# Mutating a nanobody against a MobA-like NTP transferase

The target was a MobA-like NTP transferase domain-containing protein from Chloroflexota.

Target sequence: MHCMILAGGTVGPDDPLYAYTQGRPKALIDMAGQTMLERVVAALQGSPHVEDIVVVGIPAETLADAGLSFARPIAALPDAGSMIANMLAGAAWLRHNRPGAEVILGCSADIPTITRQTVDEFVEACRPWDKGVYYNLVSRARLEARFPNSRRTYSRYRDVEAAGGDMVIARLDVLDNNRALIDSLTKARKQPWRIAALVGPRLLIKFLFHRVTITDIEHTAGRIIGAPVKVILDGPPELAMDADKPFQVDILRADIAHHHTTL

Starting nanobody, numbered sequentially rather than by an antibody scheme: QVQLQESGGGLVQAGGSLRLSCAASRSLDGILGLNWYRQPPGMQRELVATIIIEGLILYADSVKGRFTISRDRARNTVYLQMNSLKPEDTGVYYCNALVFSLRSLQFQHYWGQGTQVTVSS

In silico complex, binder last:
């Protein structure tokens, strides 16, 4: 399946990560001798499940100027102004350049500890790839065992405390068939009632009482998008350990330096 | 990212009142729910009051009519007015913000450190 990497957004001088980025794209942060983007691409290109890769959010000339090294060529698209706009741009590129593609692999650029085995574990857990969206959750127990003192934010469900993983398998037509939904989610930052209208107040109340199950999530998401949704519990912890804060960058650099070789 | 800090806890006699305050590190705009939870001694944390969906207010049955949740958007502060306090209201009270993250596609809770409320008989 083809892969879309979301690598957009800027880190301003007031963001604690600015000391690490120095005004460059976040995906170009050094992770023990290679950039975050190089490590994510290497893990993906090492998997037999992964075909072509499009990186959305960094101009092709910026990647060329950075002198990055990849095992196979990648496509690059500039930042379209938001994560949602970048997803739509990547989907449009894949539709135009890979017209037979139906199911894609999506991930963020800030999970630099993933390996080929991480990618293969997730992709194999999603077989036979016949649902609209495969999302993953990583339990607190599994994530803290792999990354002690991660300071990751967790959500409390009825039976598990978990963090969202940054890798998905989805049908391309889910994005096209849900443009109004995508617009609603973009506006939800300032109009939270839009989220309540989508999920219904019953699910929100259940979540406040710690009563939401994984099945509740699958059912509600499936109703909203009009296609079957599967949640993979308990995915590889590397999928949920992203580089959002300085201490996380430090943890991830140390882990890569100790446990990983360049792929 | 939301950092929350509670204040206003303490010791009070049954029938008394307390007002808890929760200062947020950011604007309350875009926060899906503003909540108070409590953890009674030896028990699990339970929802006390919520403001969700820009003004839907709900209370646990045990506090309904006695407690009032409110917010001051200008001060980025959430309040819990607790009247007619009972010994059963004793516990650690936590401020909580519910946010939906587009990036992780999850509902996320942000918690304060908690403030102790003790109601003596």

All structures and outcomes below were computed rather than measured, so they are plausible but untested predictions.

## Trial 1: L32V+N35W

In the binder, L32 of CDR1 rested on target P192 and I195, while N35 grazed target L208. L32V+N35W was a far poorer predicted binder, and no reliable complex emerged. Valine may have fallen short, or tryptophan may have crowded the interface.

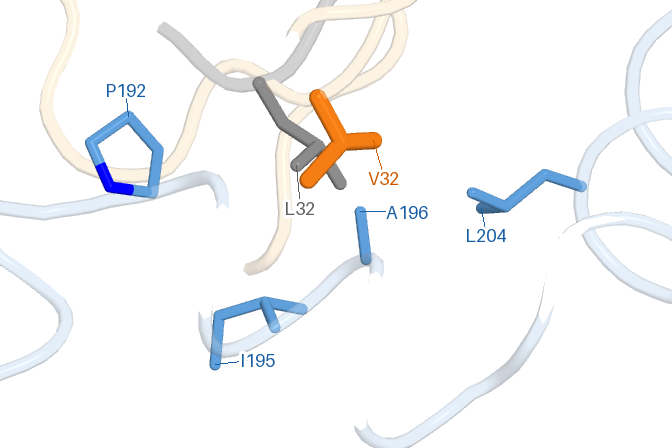
L32V near target P192, I195, A196 and L204, with the old side chain gray, the new one orange and target residues blue. In every panel, a dashed line is a polar contact in that particular model; some don't hold up in repeat predictions, and the text doesn't count them.

## Trial 2: F100E

F100E put an acid in place of a CDR3 ring that lay against target I195. It was far inferior by the score and left the binder's placement uncertain. Burying a charge against a hydrophobic helix was probably too costly.

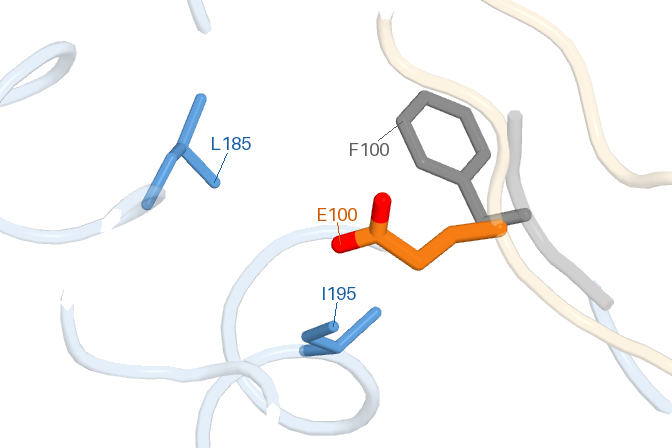
F100E with target L185 and I195.

## Trial 3: I52N

Binder I52, in CDR2, sat against target I205 and L208. With I52N, predicted binding was much poorer, and there was no dependable pose to inspect. Asparagine is similar in size but polar, which suggests that this site needed a nonpolar partner.

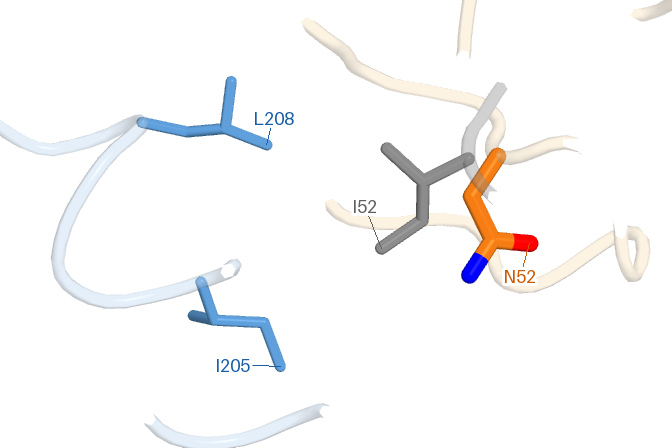
I52N with target I205 and L208.

## Trial 4: L102K

L102K replaced a CDR3 leucine that touched target L185. The variant was inferior to the baseline by the score. The lysine lay against target T186 instead, while binder R103 lost its salt bridge to target D166 and binder L105 left target Y135. The charge may have displaced this stretch of loop.

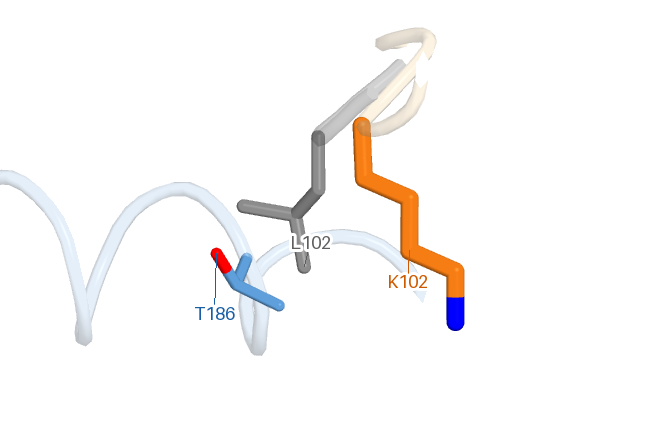
L102K with target T186, the old binder overlaid on the new pose.

## Trial 5: I31V+F100Y

This trial shortened binder I31, which brushed target P192 from CDR1, and added a hydroxyl to binder F100, on target I195. The result was a poorer predicted binder. V31 had no consistent contact; Y100 kept target I195, but binder R103 lost its bridges to target D166 and D242. The hydroxyl may have suited the nonpolar surface badly, though this trial could not separate the mutations.

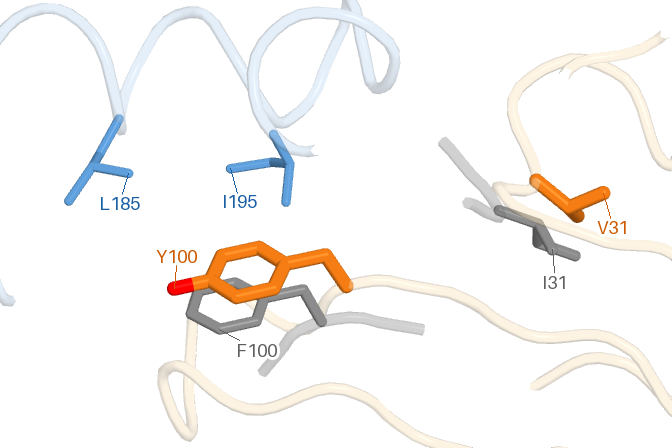
I31V+F100Y with target L185 and I195.

## Trial 6: L32F+F107Y

Both mutations added bulk: at binder L32, on target P192 and I195, and at F107 in CDR3, which nestled among target I195, V199, L204 and F207. The pair was far inferior by the score, with no trustworthy complex. Crowding at either site, or a buried hydroxyl, could have been responsible.

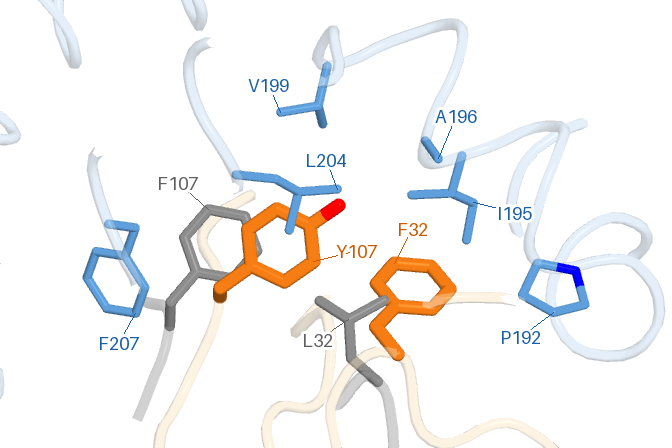
L32F+F107Y with target P192, I195, V199, L204 and F207.

## Trial 7: L58A

L58A cut back a CDR2 leucine that leaned on target I205. It gave a better predicted binder and became the baseline. Alanine still reached I205, and binder N35, I52 and L102 gained packing against target L208, L204 and R189, respectively, although binder R103 lost its bridge to target D110. The smaller side chain perhaps let its neighbours settle closer.

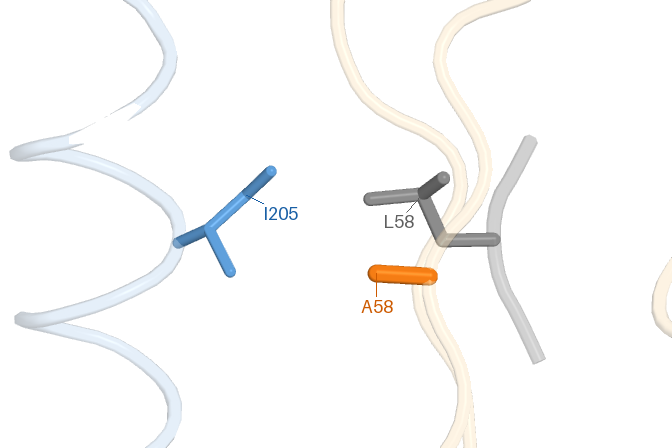
L58A with target I205.

## Trial 8: S104H

In this baseline, S104 in CDR3 had no persistent contact with the target. S104H was superior by the score and was kept. The histidine lay against target R152 and hydrogen-bonded to target D242, while its backbone bonded to target Y135. Binder L102 also picked up target M83 and I84. The larger polar side chain apparently spanned a gap that serine could not.

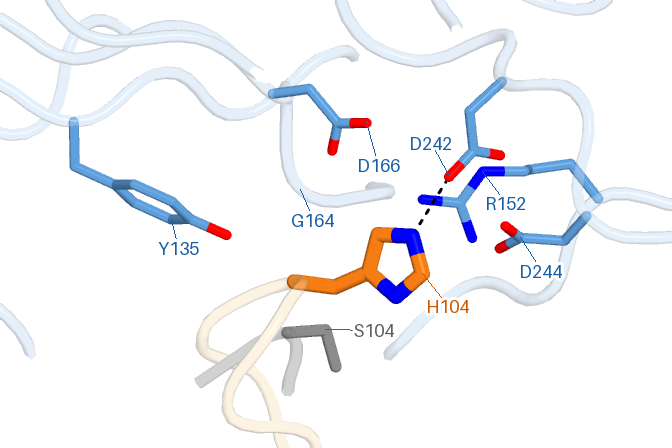
S104H with target Y135, R152 and D242, the old binder overlaid on the new pose.

## Trial 9: I52L+R103K

Binder I52 now touched target L204, I205 and L208. R103, in CDR3, formed salt bridges with target D110, D166, D242 and D244, close to the like charge of target K26. Predicted binding was better with I52L+R103K, and both were carried forward.

L52 exchanged target L208 for P201, and K103, still near K26, kept every bridge except that to D166. Leucine may have fitted the helix better, or lysine the acidic pocket, but neither was tested alone.

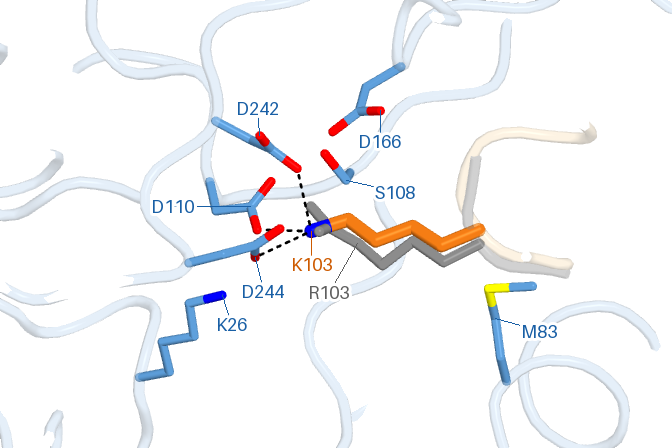
R103K with target K26, D110, D166, D242 and D244.

## Trial 10: I31V

I31V returned by itself, at a binder position that only skimmed target P192. It was about level with the baseline by the score and was not kept. Valine skimmed the same proline, and a backbone hydrogen bond between binder G30 and target R189 disappeared. This pointed to F100Y as the liability in trial 5, although the baseline had since changed.

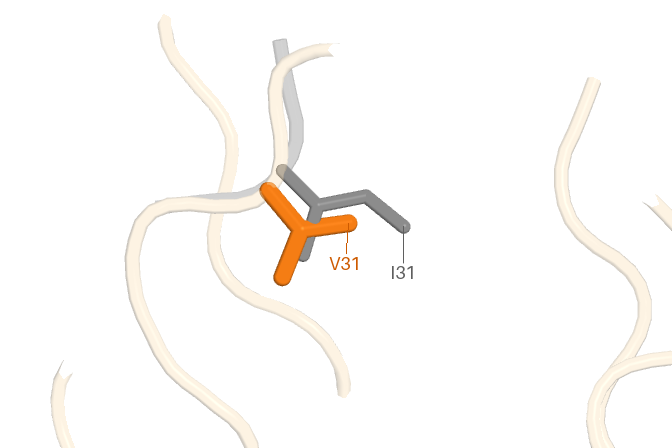
I31V, with no target residue near enough to draw.

## Trial 11: F107K

Binder F107 held its ring against target V199, L204 and F207, with its backbone bonded to target S155. F107K made a far poorer predicted binder that could not be placed with confidence. This hydrophobic pocket probably offered nothing to compensate for a buried charge.

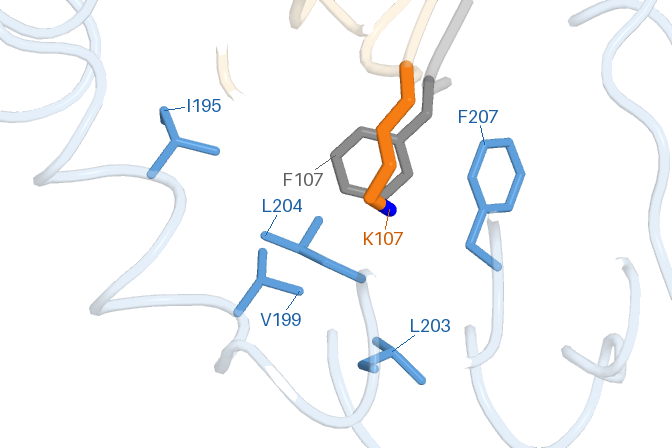
F107K with target I195, V199, L204 and F207.

## Trial 12: F107L+H109Q

Here the same ring became leucine, and binder H109, which lay on target F207, became glutamine. Superior by the score, this pair became the baseline. L107 kept the backbone bond and its contacts with target L204 and F207, giving up V199, and Q109 stayed on F207. Position 107 thus seemed to need hydrophobicity more than a ring, though either mutation could have supplied the gain.

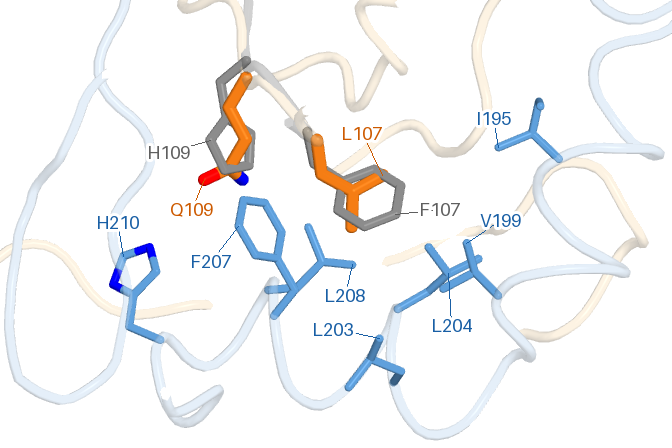
F107L+H109Q with target V199, L204, F207 and H210.

## Trial 13: Q108V

Q108V changed a CDR3 glutamine resting on target T153. Predicted binding was essentially unchanged, and the baseline stood. Valine made the same contact, so the amide probably contributed little.

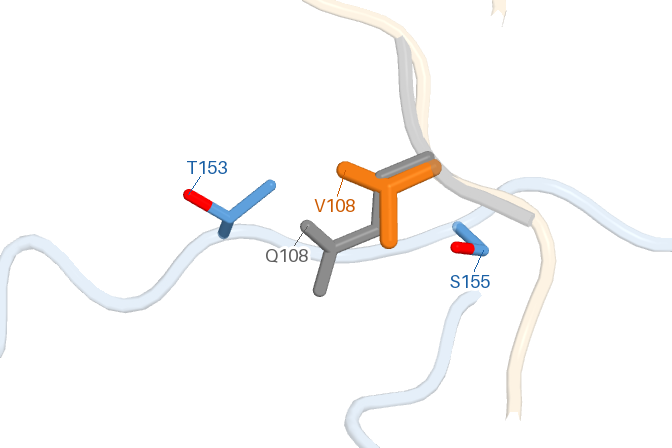
Q108V with target T153 and S155.

## Trial 14: L98I+F100Y

In CDR3, L98 spanned target L204, F207 and L208, and F100 still met target I195. L98I+F100Y proved far inferior by the score. I98 lost L204, while Y100 added target V199 and I224; binder L32, L52 and I53 lost target P192, I205 and W193, respectively. The binder seemed to have shifted, gaining contacts at the expense of CDR1 and CDR2, and either mutation may have driven that.

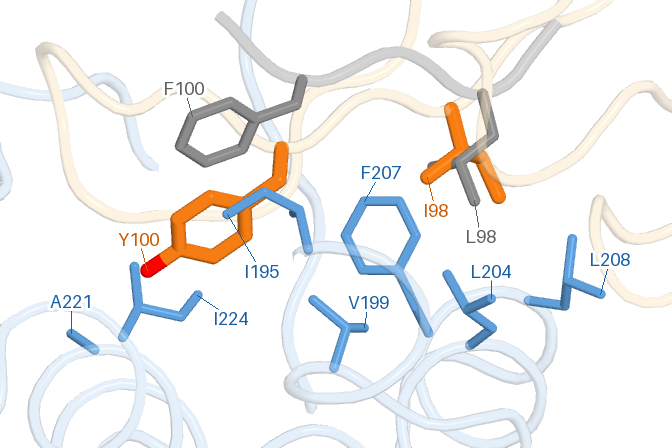
L98I+F100Y with target I195, V199, L204, F207, L208 and I224.

## Trial 15: D29I

D29I removed a charge from a CDR1 position with no stable target partner. The variant roughly tied with the baseline by the score and was not retained. Isoleucine reached target R189, but a peripheral contact with a flexible side chain was presumably worth little.

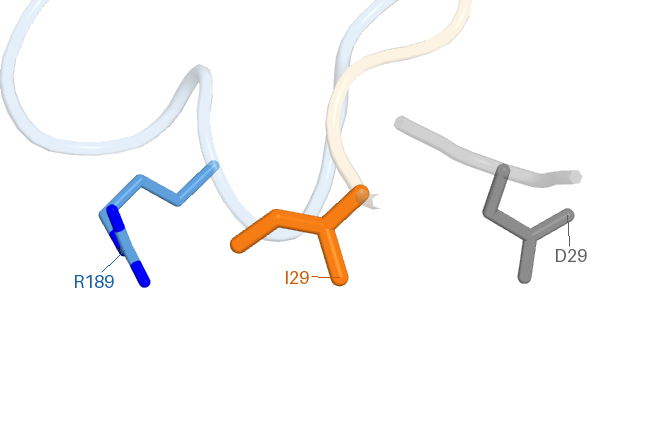
D29I with target R189, the old binder overlaid on the new pose.

## Trial 16: L98V+L105S

Two CDR3 leucines were shortened: L98, on target L204, F207 and L208, and L105, on target Y135. This was a poorer predicted binder. S105 still touched Y135, whereas V98 retained only F207. Lost reach at position 98 was a plausible cause, since isoleucine had also missed L204, but the serine may have contributed.

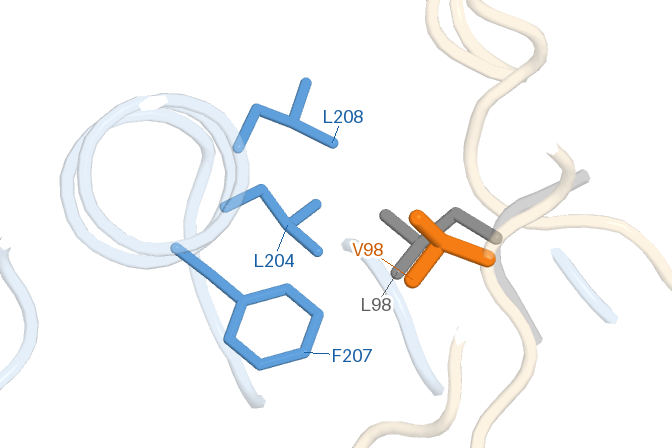
L98V with target L204, F207 and L208.

## Trial 17: T50R+Q106R

Binder T50, in CDR2, touched target L208. Q106, in CDR3, hydrogen-bonded to target S155 and Y157 and to the backbone of target A162 and G164. With arginine at both, the design was far inferior by the score and had no credible pose. A long, charged side chain could have disrupted either the nonpolar contact or the hydrogen-bond network.

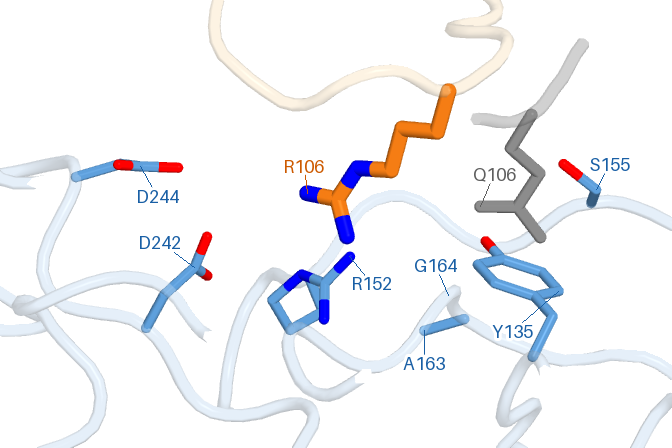
Q106R with target Y135, S155, A163 and G164, the variant overlaid on the earlier design's pose.

## What the predictions favor

The best design came from trial 12 and carried I52L+L58A+R103K+S104H+F107L+H109Q. It was a far better predicted binder than the starting nanobody, with a confidently modelled interface.

Final sequence: QVQLQESGGGLVQAGGSLRLSCAASRSLDGILGLNWYRQPPGMQRELVATILIEGLIAYADSVKGRFTISRDRARNTVYLQMNSLKPEDTGVYYCNALVFSLKHLQLQQYWGQGTQVTVSS

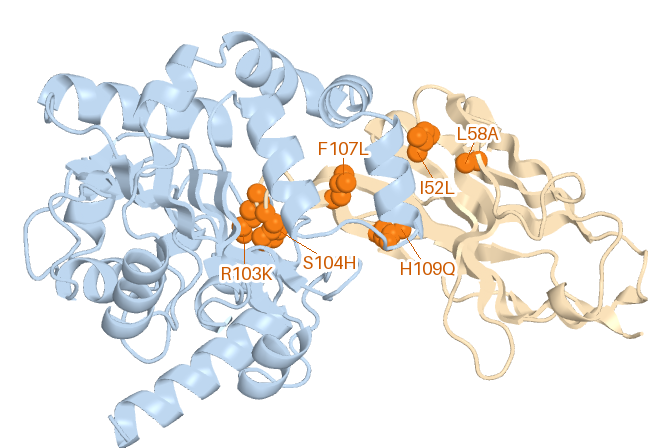
The final complex, with the target pale blue, the binder pale orange and side chains that differ from the start as orange spheres.

Against the target's helical surface from P192 to F209, the predictions favored hydrophobic side chains of the proper shape: leucine at binder positions 32, 52, 98 and 107, phenylalanine at 100, and a small alanine at 58.

The middle of CDR3 met more varied chemistry. The favored design had leucine at 102 against target M83, I84 and L185, a positive charge at 103 among the target's aspartates, histidine at 104 bonding to target D242, and glutamine at 106 bonding to a target strand and loop. Binder positions 29, 31 and 108 tolerated the single substitutions tried.

The predictions argued against charge at binder positions 100, 102 and 107, and against a polar residue at 52. On weaker evidence from paired mutations, they also disfavored tyrosine at 100 or 107, β-branching at 98, resizing 32, and bulky replacements at 35, 50 or 106.